# Mutating a minibinder against a PaaI family thioesterase

The target is a PaaI family thioesterase: MAPQLPAPPNGYEPLFAGHLGFSGLTGPYFVRMGEGAPVLGFRVEERHLNPSGVCHGGALAAFADYLAVIVRHVAGATDFSTPTVTLSIDYLAPVPLGSWVELNGRLLRRTKSLLFGDGIMQVDGAVVTRVDAIFTLGRPRADLGFDIPPGVVSAV

The starting binder is: GISRKKFYSIAKFVLTEEFGMSGKKSKKFIKYLFDNADVDLDDQDEISEDDIKKLFSNQKSKNAQEAKERIIRFARAAS

Backbone model:
Amino acid sequence: MAPQLPAPPNGYEPLFAGHLGFSGLTGPYFVRMGEGAPVLGFRVEERHLNPSGVCHGGALAAFADYLAVIVRHVAGATDFSTPTVTLSIDYLAPVPLGSWVELNGRLLRRTKSLLFGDGIMQVDGAVVTRVDAIFTLGRPRADLGFDIPPGVVSAV
Amino acid sequence: GISRKKFYSIAKFVLTEEFGMSGKKSKKFIKYLFDNADVDLDDQDEISEDDIKKLFSNQKSKNAQEAKERIIRFARAAS
């Protein structure tokens, strides 16, 4: 029986891609949009726990891979495929059940073929995880003559 | 409402990241929405939920309606 956990903080909406396939198992993930970089979030639930009763490092790593969403947005590359080349994670503090984990990220550099980013995860303003990543900058989607394409997940 | 800058950020995210438009097409589409809306927003710095509905008033397709509703959800959350 999973405890009933608080709703996401104000401003967060479900991240569409964060509910599909592997991310559907490891999430759900949320996004807060603003004028700058998006912020990602998720709630630590029982399914995320390691045997010691805190958030599994693998669950944090799955969430960390979504730094790509932030980095793509800042780079103006949201229509690119950006497969992960390197994901480096430092686990700085345990993350308890019920924590709301926020990922803030930066684009450090865009080259012809790569995006370099970093980020931190915070719980209640305290840094709990540090992330560095390199993503391949693939091809942009082609411009098609169609109206808006089908979404990844239908909006409710 | 939300600022025009915040609206553009939300719309770009929804149209490209979530709905799969190219970045180039999304810019053109957003410009088209403002140019062809049943409402004049040229002198407004803020965009209300009703303004978003009016921007999409000539967009009848299922996908356009879904994108509109998604943009509205983000706009509500941001206001």

All structures and binding effects described here are computed, not measured.

## The first helix and the loop after it

Q: Binder Glu17 forms a salt bridge with target Arg72, Glu18 rests against target Phe16, and Asn63 has no steady partner. What does E17S/E18P/N63W do?

A: Predicted binding is far weaker, and the mutant cannot be placed reliably. Losing the salt bridge and putting proline in a helix are both plausible causes.

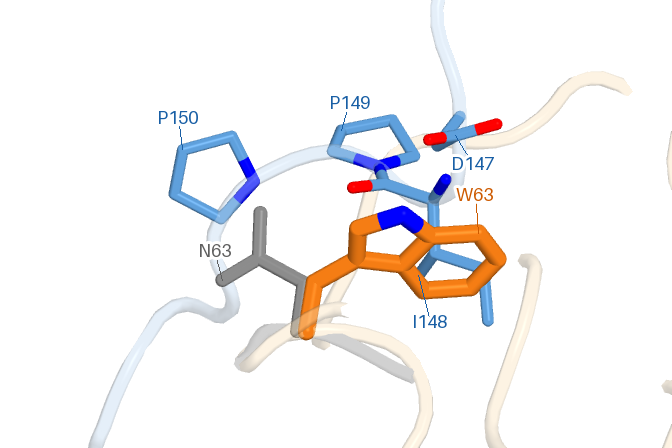
N63W overlaid on the earlier pose near target Ile148 and Pro149, with the old side chain gray, the new one orange and target residues blue. Only one of the repeated predictions is pictured each time, with dashes for its possible hydrogen bonds; a bond that most other predictions lack is treated as absent in the text.

Q: Binder Ile10 touches target Met33, Lys12 grazes target Thr78, and Met21 meets target Ile148. How does I10M/K12T/M21W fare?

A: It is expected to hurt. Trp21 gains a hydrogen bond to the target's Phe146 backbone, but binder Thr16 loses its bond to target Thr78, and binder Phe19 and Arg70 leave target Phe16, perhaps outweighing that gain.

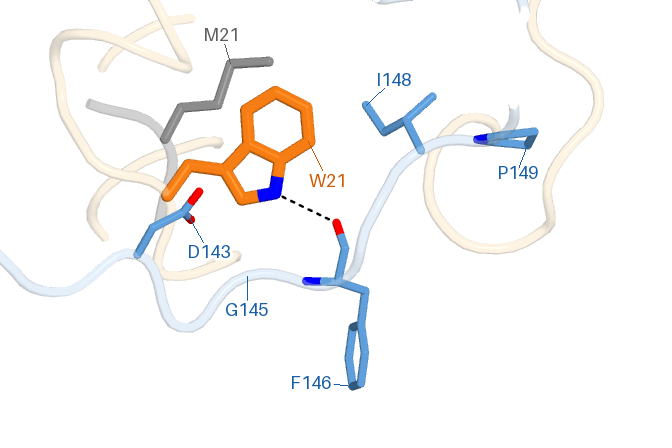
M21W beside target Gly145, Phe146 and Ile148.

Q: The binder's loop residue Phe19 lies against target Phe16. What follows from F19G?

A: Predicted binding is stronger, making this the running best. Gly19 forms a backbone hydrogen bond with target Gly145, while binder Glu17 gains contacts with target Thr78 and Arg141. Glycine's flexibility may let this loop settle differently.

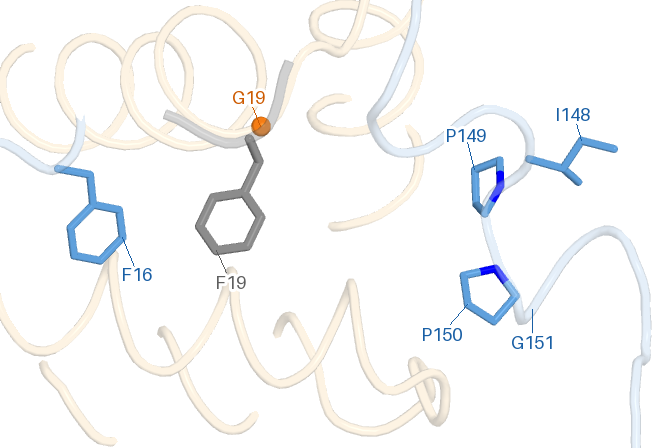
F19G with target Phe16, Ile148 and Pro149.

## Around target Met33 and Phe16

Q: Binder Lys6 touches target Gly34 and Glu35, and Phe13 nestles among target Leu15, Val31, Met33, Val69 and His73. Arg70, in the binder's fourth helix, bonds to the target's Pro14 backbone and touches its Phe16. What about K6E/F13K/R70W?

A: The predicted loss is large, with no dependable pose. A charged lysine in Phe13's mostly hydrophobic pocket is one likely contributor.

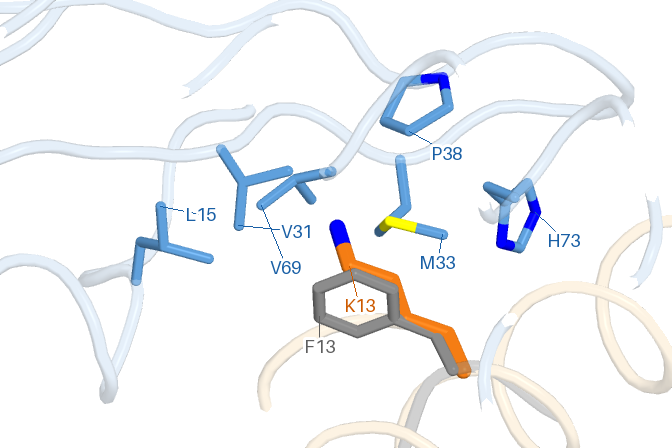
F13K overlaid on the earlier pose among target Leu15, Val31, Met33 and Val69.

Q: Binder Ser9 hydrogen-bonds to the target's Gly34 backbone and His73, Ser22 skims target Asp79 and Asp143, and Tyr32 meets target Gly151. How does S9F/S22F/Y32W do?

A: It is expected to hurt badly, and its placement is uncertain. Phenylalanine cannot replace serine's side-chain hydrogen bonds, which may matter.

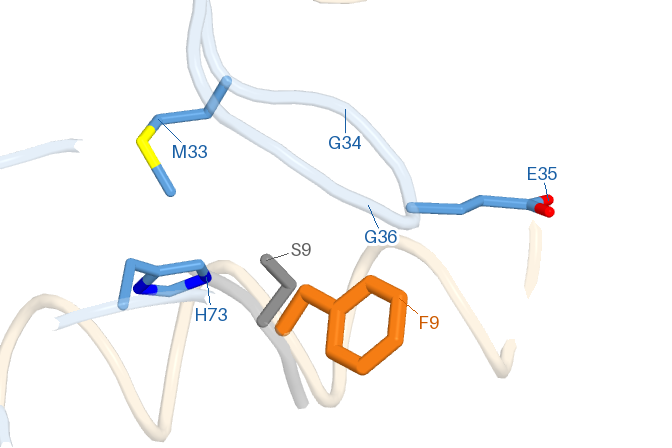
S9F overlaid on the earlier pose near target Gly34 and His73.

Q: K6D/L15F/R70D changes Lys6 beside target Glu35, Leu15 at the edge of target Phe146, and Arg70 on target Pro14 and Phe16. What happens?

A: Predicted binding is much weaker, without a reliable pose. The new aspartates may be repelled by target Glu35 and Glu13.

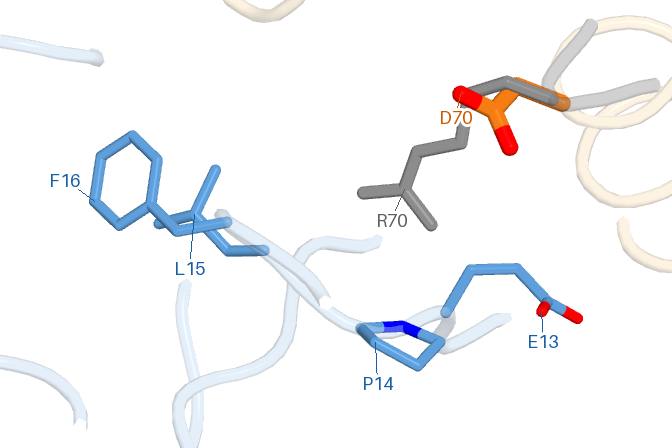
R70D near target Glu13, Pro14 and Phe16.

Q: Binder Lys12 brushes target Gly76 and Thr78, Phe13 fills its pocket, and Lys25 pairs with target Asp143. What does K12L/F13M/K25R bring?

A: A large predicted loss. Arg25 keeps the salt bridge and Leu12 has no steady contact, while Met13 retains only target Met33. A poorly filled pocket is a reasonable suspect.

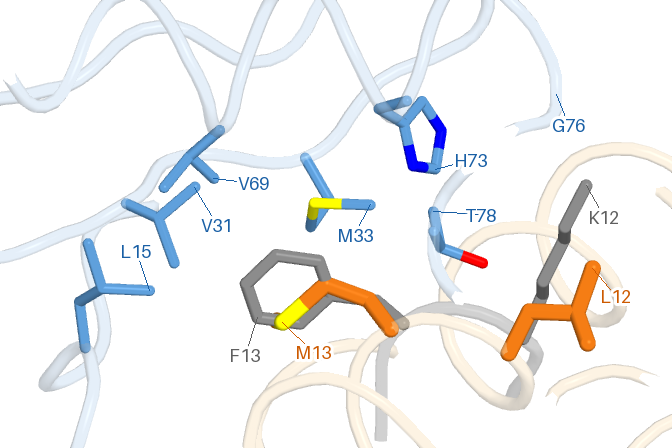
F13M and K12L with target Val31, Met33, His73 and Thr78.

Q: Binder Phe74 covers target Glu13, Val31 and Met33, Ser9 bonds to target Gly34 and His73, and Ser22 is peripheral. How does S9R/S22G/F74L compare?

A: Predicted binding is far weaker. Arg9 loses serine's bonds, Gly22 stays peripheral, and Leu74 no longer reaches target Val31. The first helix also sheds contacts with target Gly34 and Glu35, suggesting a looser fit around that loop.

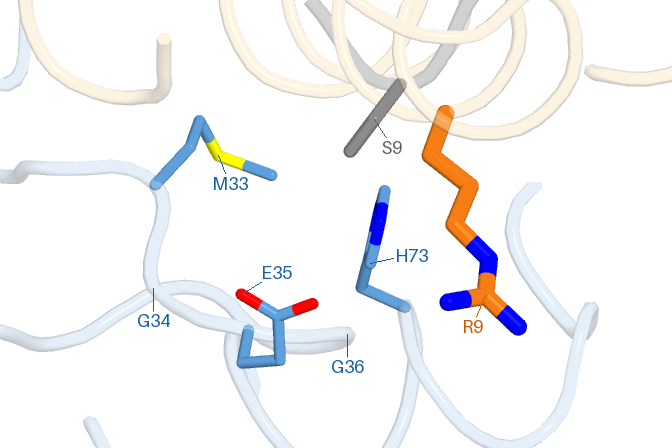
S9R near target Met33, Gly36 and His73.

Q: Binder Met21 now only grazes target Asp79 and Asp143, while Arg70 and Phe74 lie on target Phe16 and Met33, respectively. What of M21N/R70M/F74S?

A: It is expected to hurt greatly, and no clear pose emerges. The fourth helix probably gives up both hydrogen bonding and hydrophobic cover.

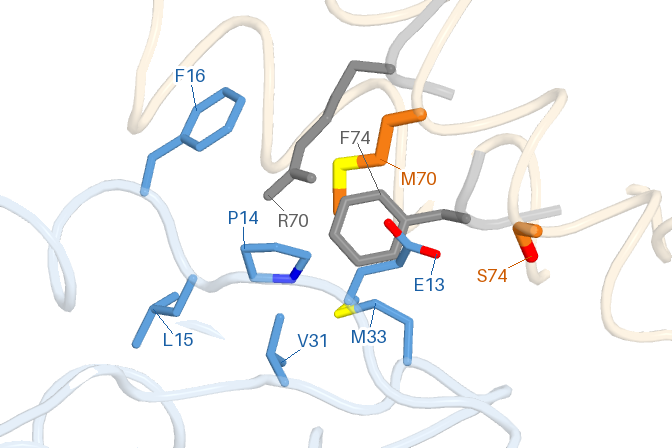
R70M and F74S overlaid on the earlier pose near target Glu13, Phe16 and Met33.

Q: Binder Lys6 lies along target Gly34 and Glu35, Gln59 brushes target Pro149, and Asn63 now touches target Phe146. What does K6Y/Q59Y/N63V do?

A: Predicted binding is weaker. Tyr6 and Val63 keep those partners, while Tyr59 has none. The cost may be indirect: binder Phe13 loses target Leu15, and binder Glu17 its backbone bond to target Arg141.

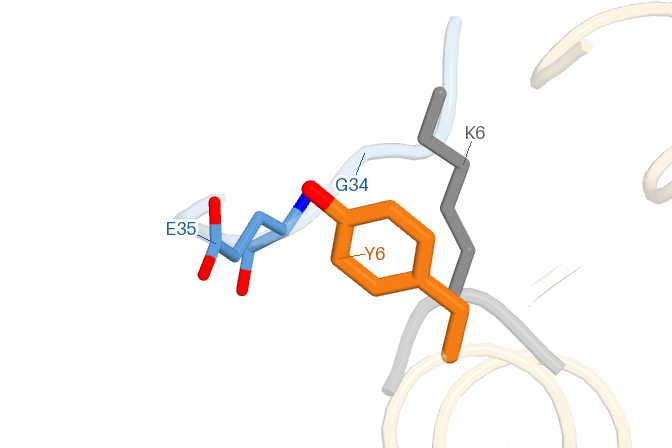
K6Y beside target Gly34 and Glu35.

Q: F13L/E17M/R70N replaces the binder's pocket-filling ring and its partners for target Arg72 and Pro14. What is the result?

A: A large predicted loss, with no trustworthy pose. Reduced pocket filling and a missing salt bridge could both contribute.

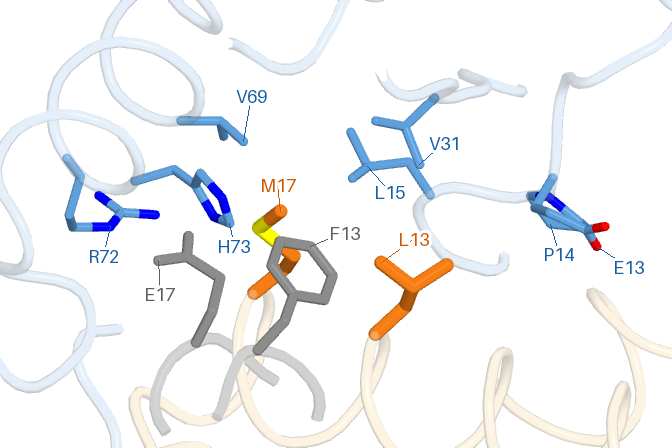
E17M and F13L with target Leu15, Val69, Arg72 and His73.

Q: Binder Arg73 forms a salt bridge with target Glu13, Phe13 occupies the pocket, and Ser22 skims target Asp79 and Asp143. How does F13V/S22D/R73M fare?

A: Predicted binding is much weaker, and the placement is unresolved. Valine may be too small, aspartate faces like charges, and methionine cannot form a salt bridge.

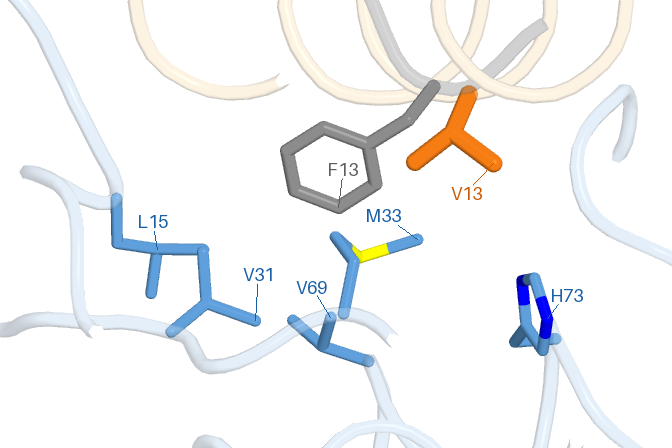
F13V among target Leu15, Val31, Met33 and Val69.

Q: Binder Lys6 contacts target Gly34 and Glu35, whereas Tyr8 and Asp42 have no steady partners. What about K6L/Y8K/D42K?

A: This mutant is expected to help and becomes the running best. Leu6 keeps the same neighbours and neither new lysine engages the target, so the contacts do not explain the gain.

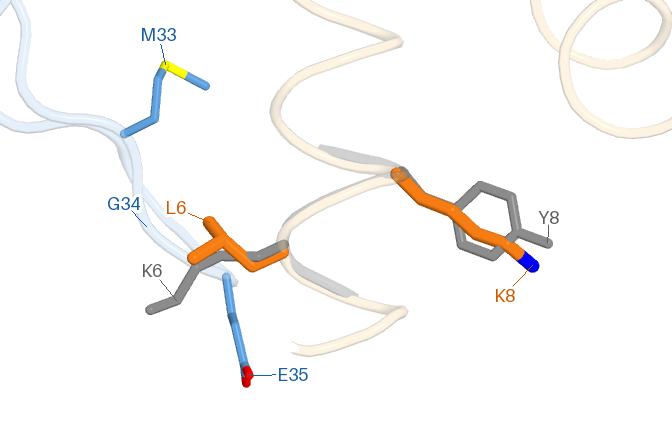
K6L and Y8K with target Met33, Gly34 and Glu35.

## From target Gly34 to the Asp143 loop

Q: Binder Leu6 touches target Gly34 and Glu35, Ile10 meets target Met33, and Glu17 engages target Arg72 and Thr78. What does L6F/I10M/E17L do?

A: The predicted loss is large. The binder shifts, with Phe6 and Met10 against target Met33 and Leu17 against target Leu15. Hydrophobic contact apparently fails to make up for the salt bridge.

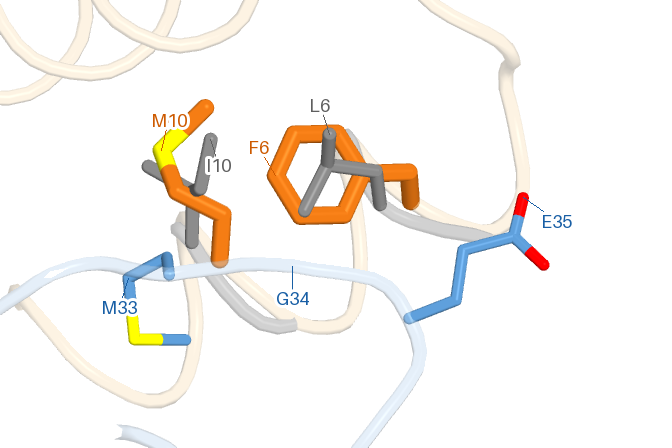
L6F and I10M beside target Met33, Gly34 and Glu35.

Q: The binder's loop residue Gly20 lightly touches target Asp143. What follows from G20E?

A: It is expected to hurt. Glu20 reaches target Leu144, but binder Lys12 loses a bond to target His73 and binder Arg70 leaves target Phe16. The loop may need glycine's flexibility here, or tolerate an acid poorly near the target's aspartates.

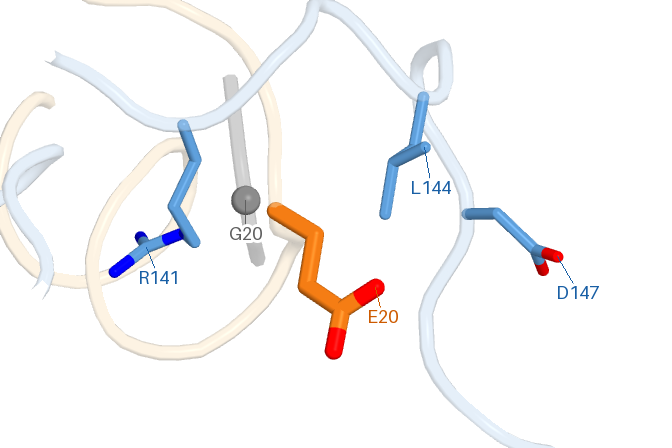
G20E near target Arg141, Leu144 and Asp147.

Q: Binder Ile10 and Phe13 share target Met33, and Arg70 now also pairs with target Glu13. How does I10T/F13K/R70Y compare?

A: Predicted binding is far weaker, with no convincing pose. Polar side chains on the hydrophobic patch and the removal of a salt bridge are likely reasons.

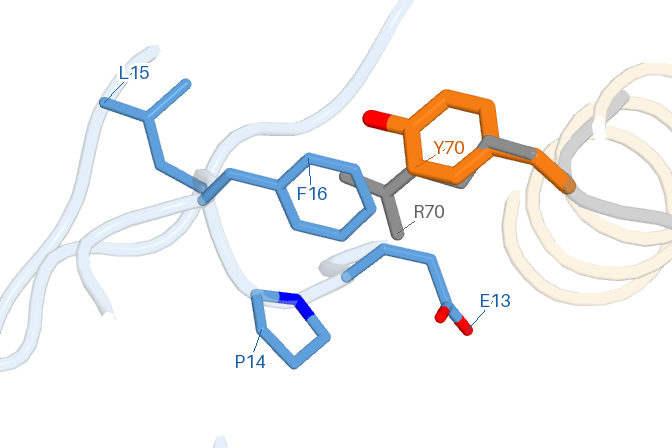
R70Y overlaid on the earlier pose near target Glu13, Pro14 and Phe16.

Q: Binder Ser9 bonds to target Gly34 and His73, Lys12 bonds to the target's His73 backbone, and Gly19 now lacks a steady contact. What does S9K/K12H/G19F bring?

A: A predicted gain, and a new running best. Lys9 lies along target Met33 and bonds to the backbone of target Gly34, Glu35 and Gly36, as suits a long side chain tipped with an amine. His12 bonds to target Thr78. The restored Phe19 meets target Phe146 instead of Phe16, so its value may depend on its surroundings.

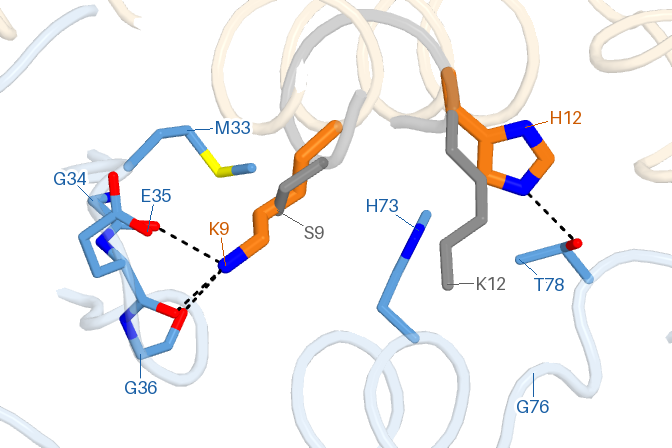
S9K and K12H with target Met33, Gly34, His73 and Thr78.

Q: Binder Lys9 holds the target's Gly34 loop, Glu18 touches target Phe16, and Lys25 contacts target Asp143, Ile148 and Val153. What about K9V/E18R/K25R?

A: It is expected to hurt badly. Arg18 gains a bond to the target's Pro14 backbone, but Val9 loses the loop bonds and Arg25 lacks the salt bridge to target Asp143. Those losses probably dominate.

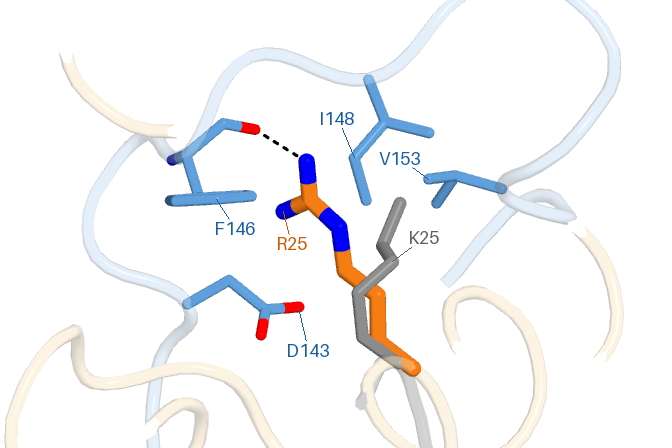
K25R near target Asp143, Ile148 and Val153.

Q: Binder Phe13 sits in its pocket, Phe19 rests on target Phe146, and Ser61 has no steady partner. How does F13M/F19I/S61K do?

A: Predicted binding is weaker. Ile19 keeps its partner and Lys61 finds none. Met13 reaches target Pro38 but loses target Leu15 and Val31, suggesting again that the ring fits better.

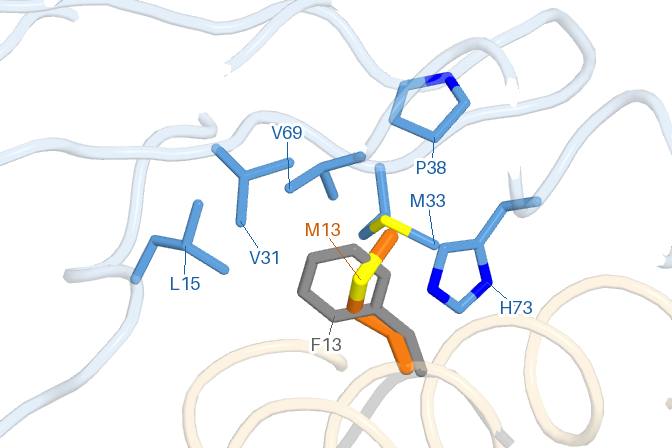
F13M among target Leu15, Val31, Met33 and Pro38.

## The whole interface

The overall best carries K6L/Y8K/S9K/K12H/D42K, with Phe19 restored, and its predicted binding is far stronger than the starting binder's.

Its sequence is: GISRKLFKKIAHFVLTEEFGMSGKKSKKFIKYLFDNADVDLKDQDEISEDDIKKLFSNQKSKNAQEAKERIIRFARAAS

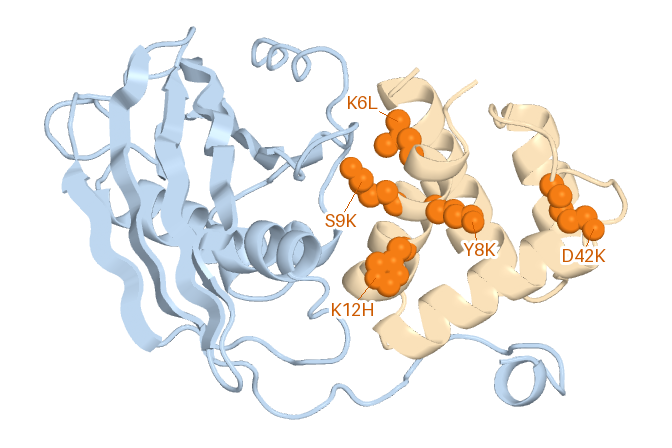
The final complex, with the target pale blue, the binder pale orange and side chains that differ from the start as orange spheres.

The predictions favor aromatic binder residues Phe13 and Phe74 on the hydrophobic patch around target Val31 and Met33. Around that core they favor complementary charges: binder Glu17 for target Arg72, binder Arg70 and Arg73 for target Glu13, and binder Lys25 for target Asp143. Hydrogen bonds from binder Lys9 to the target's Gly34 loop, and from binder His12 to target Thr78, extend the interface. In the binder's loop, position 20 prefers glycine to glutamate, while position 19 takes glycine or phenylalanine depending on context.

They disfavor shrinking or charging the aromatic core, removing salt bridges, and placing acids beside the target's acidic loops. Most mutations come in groups, so these preferences are largely inferred; only F19G and G20E are tested alone.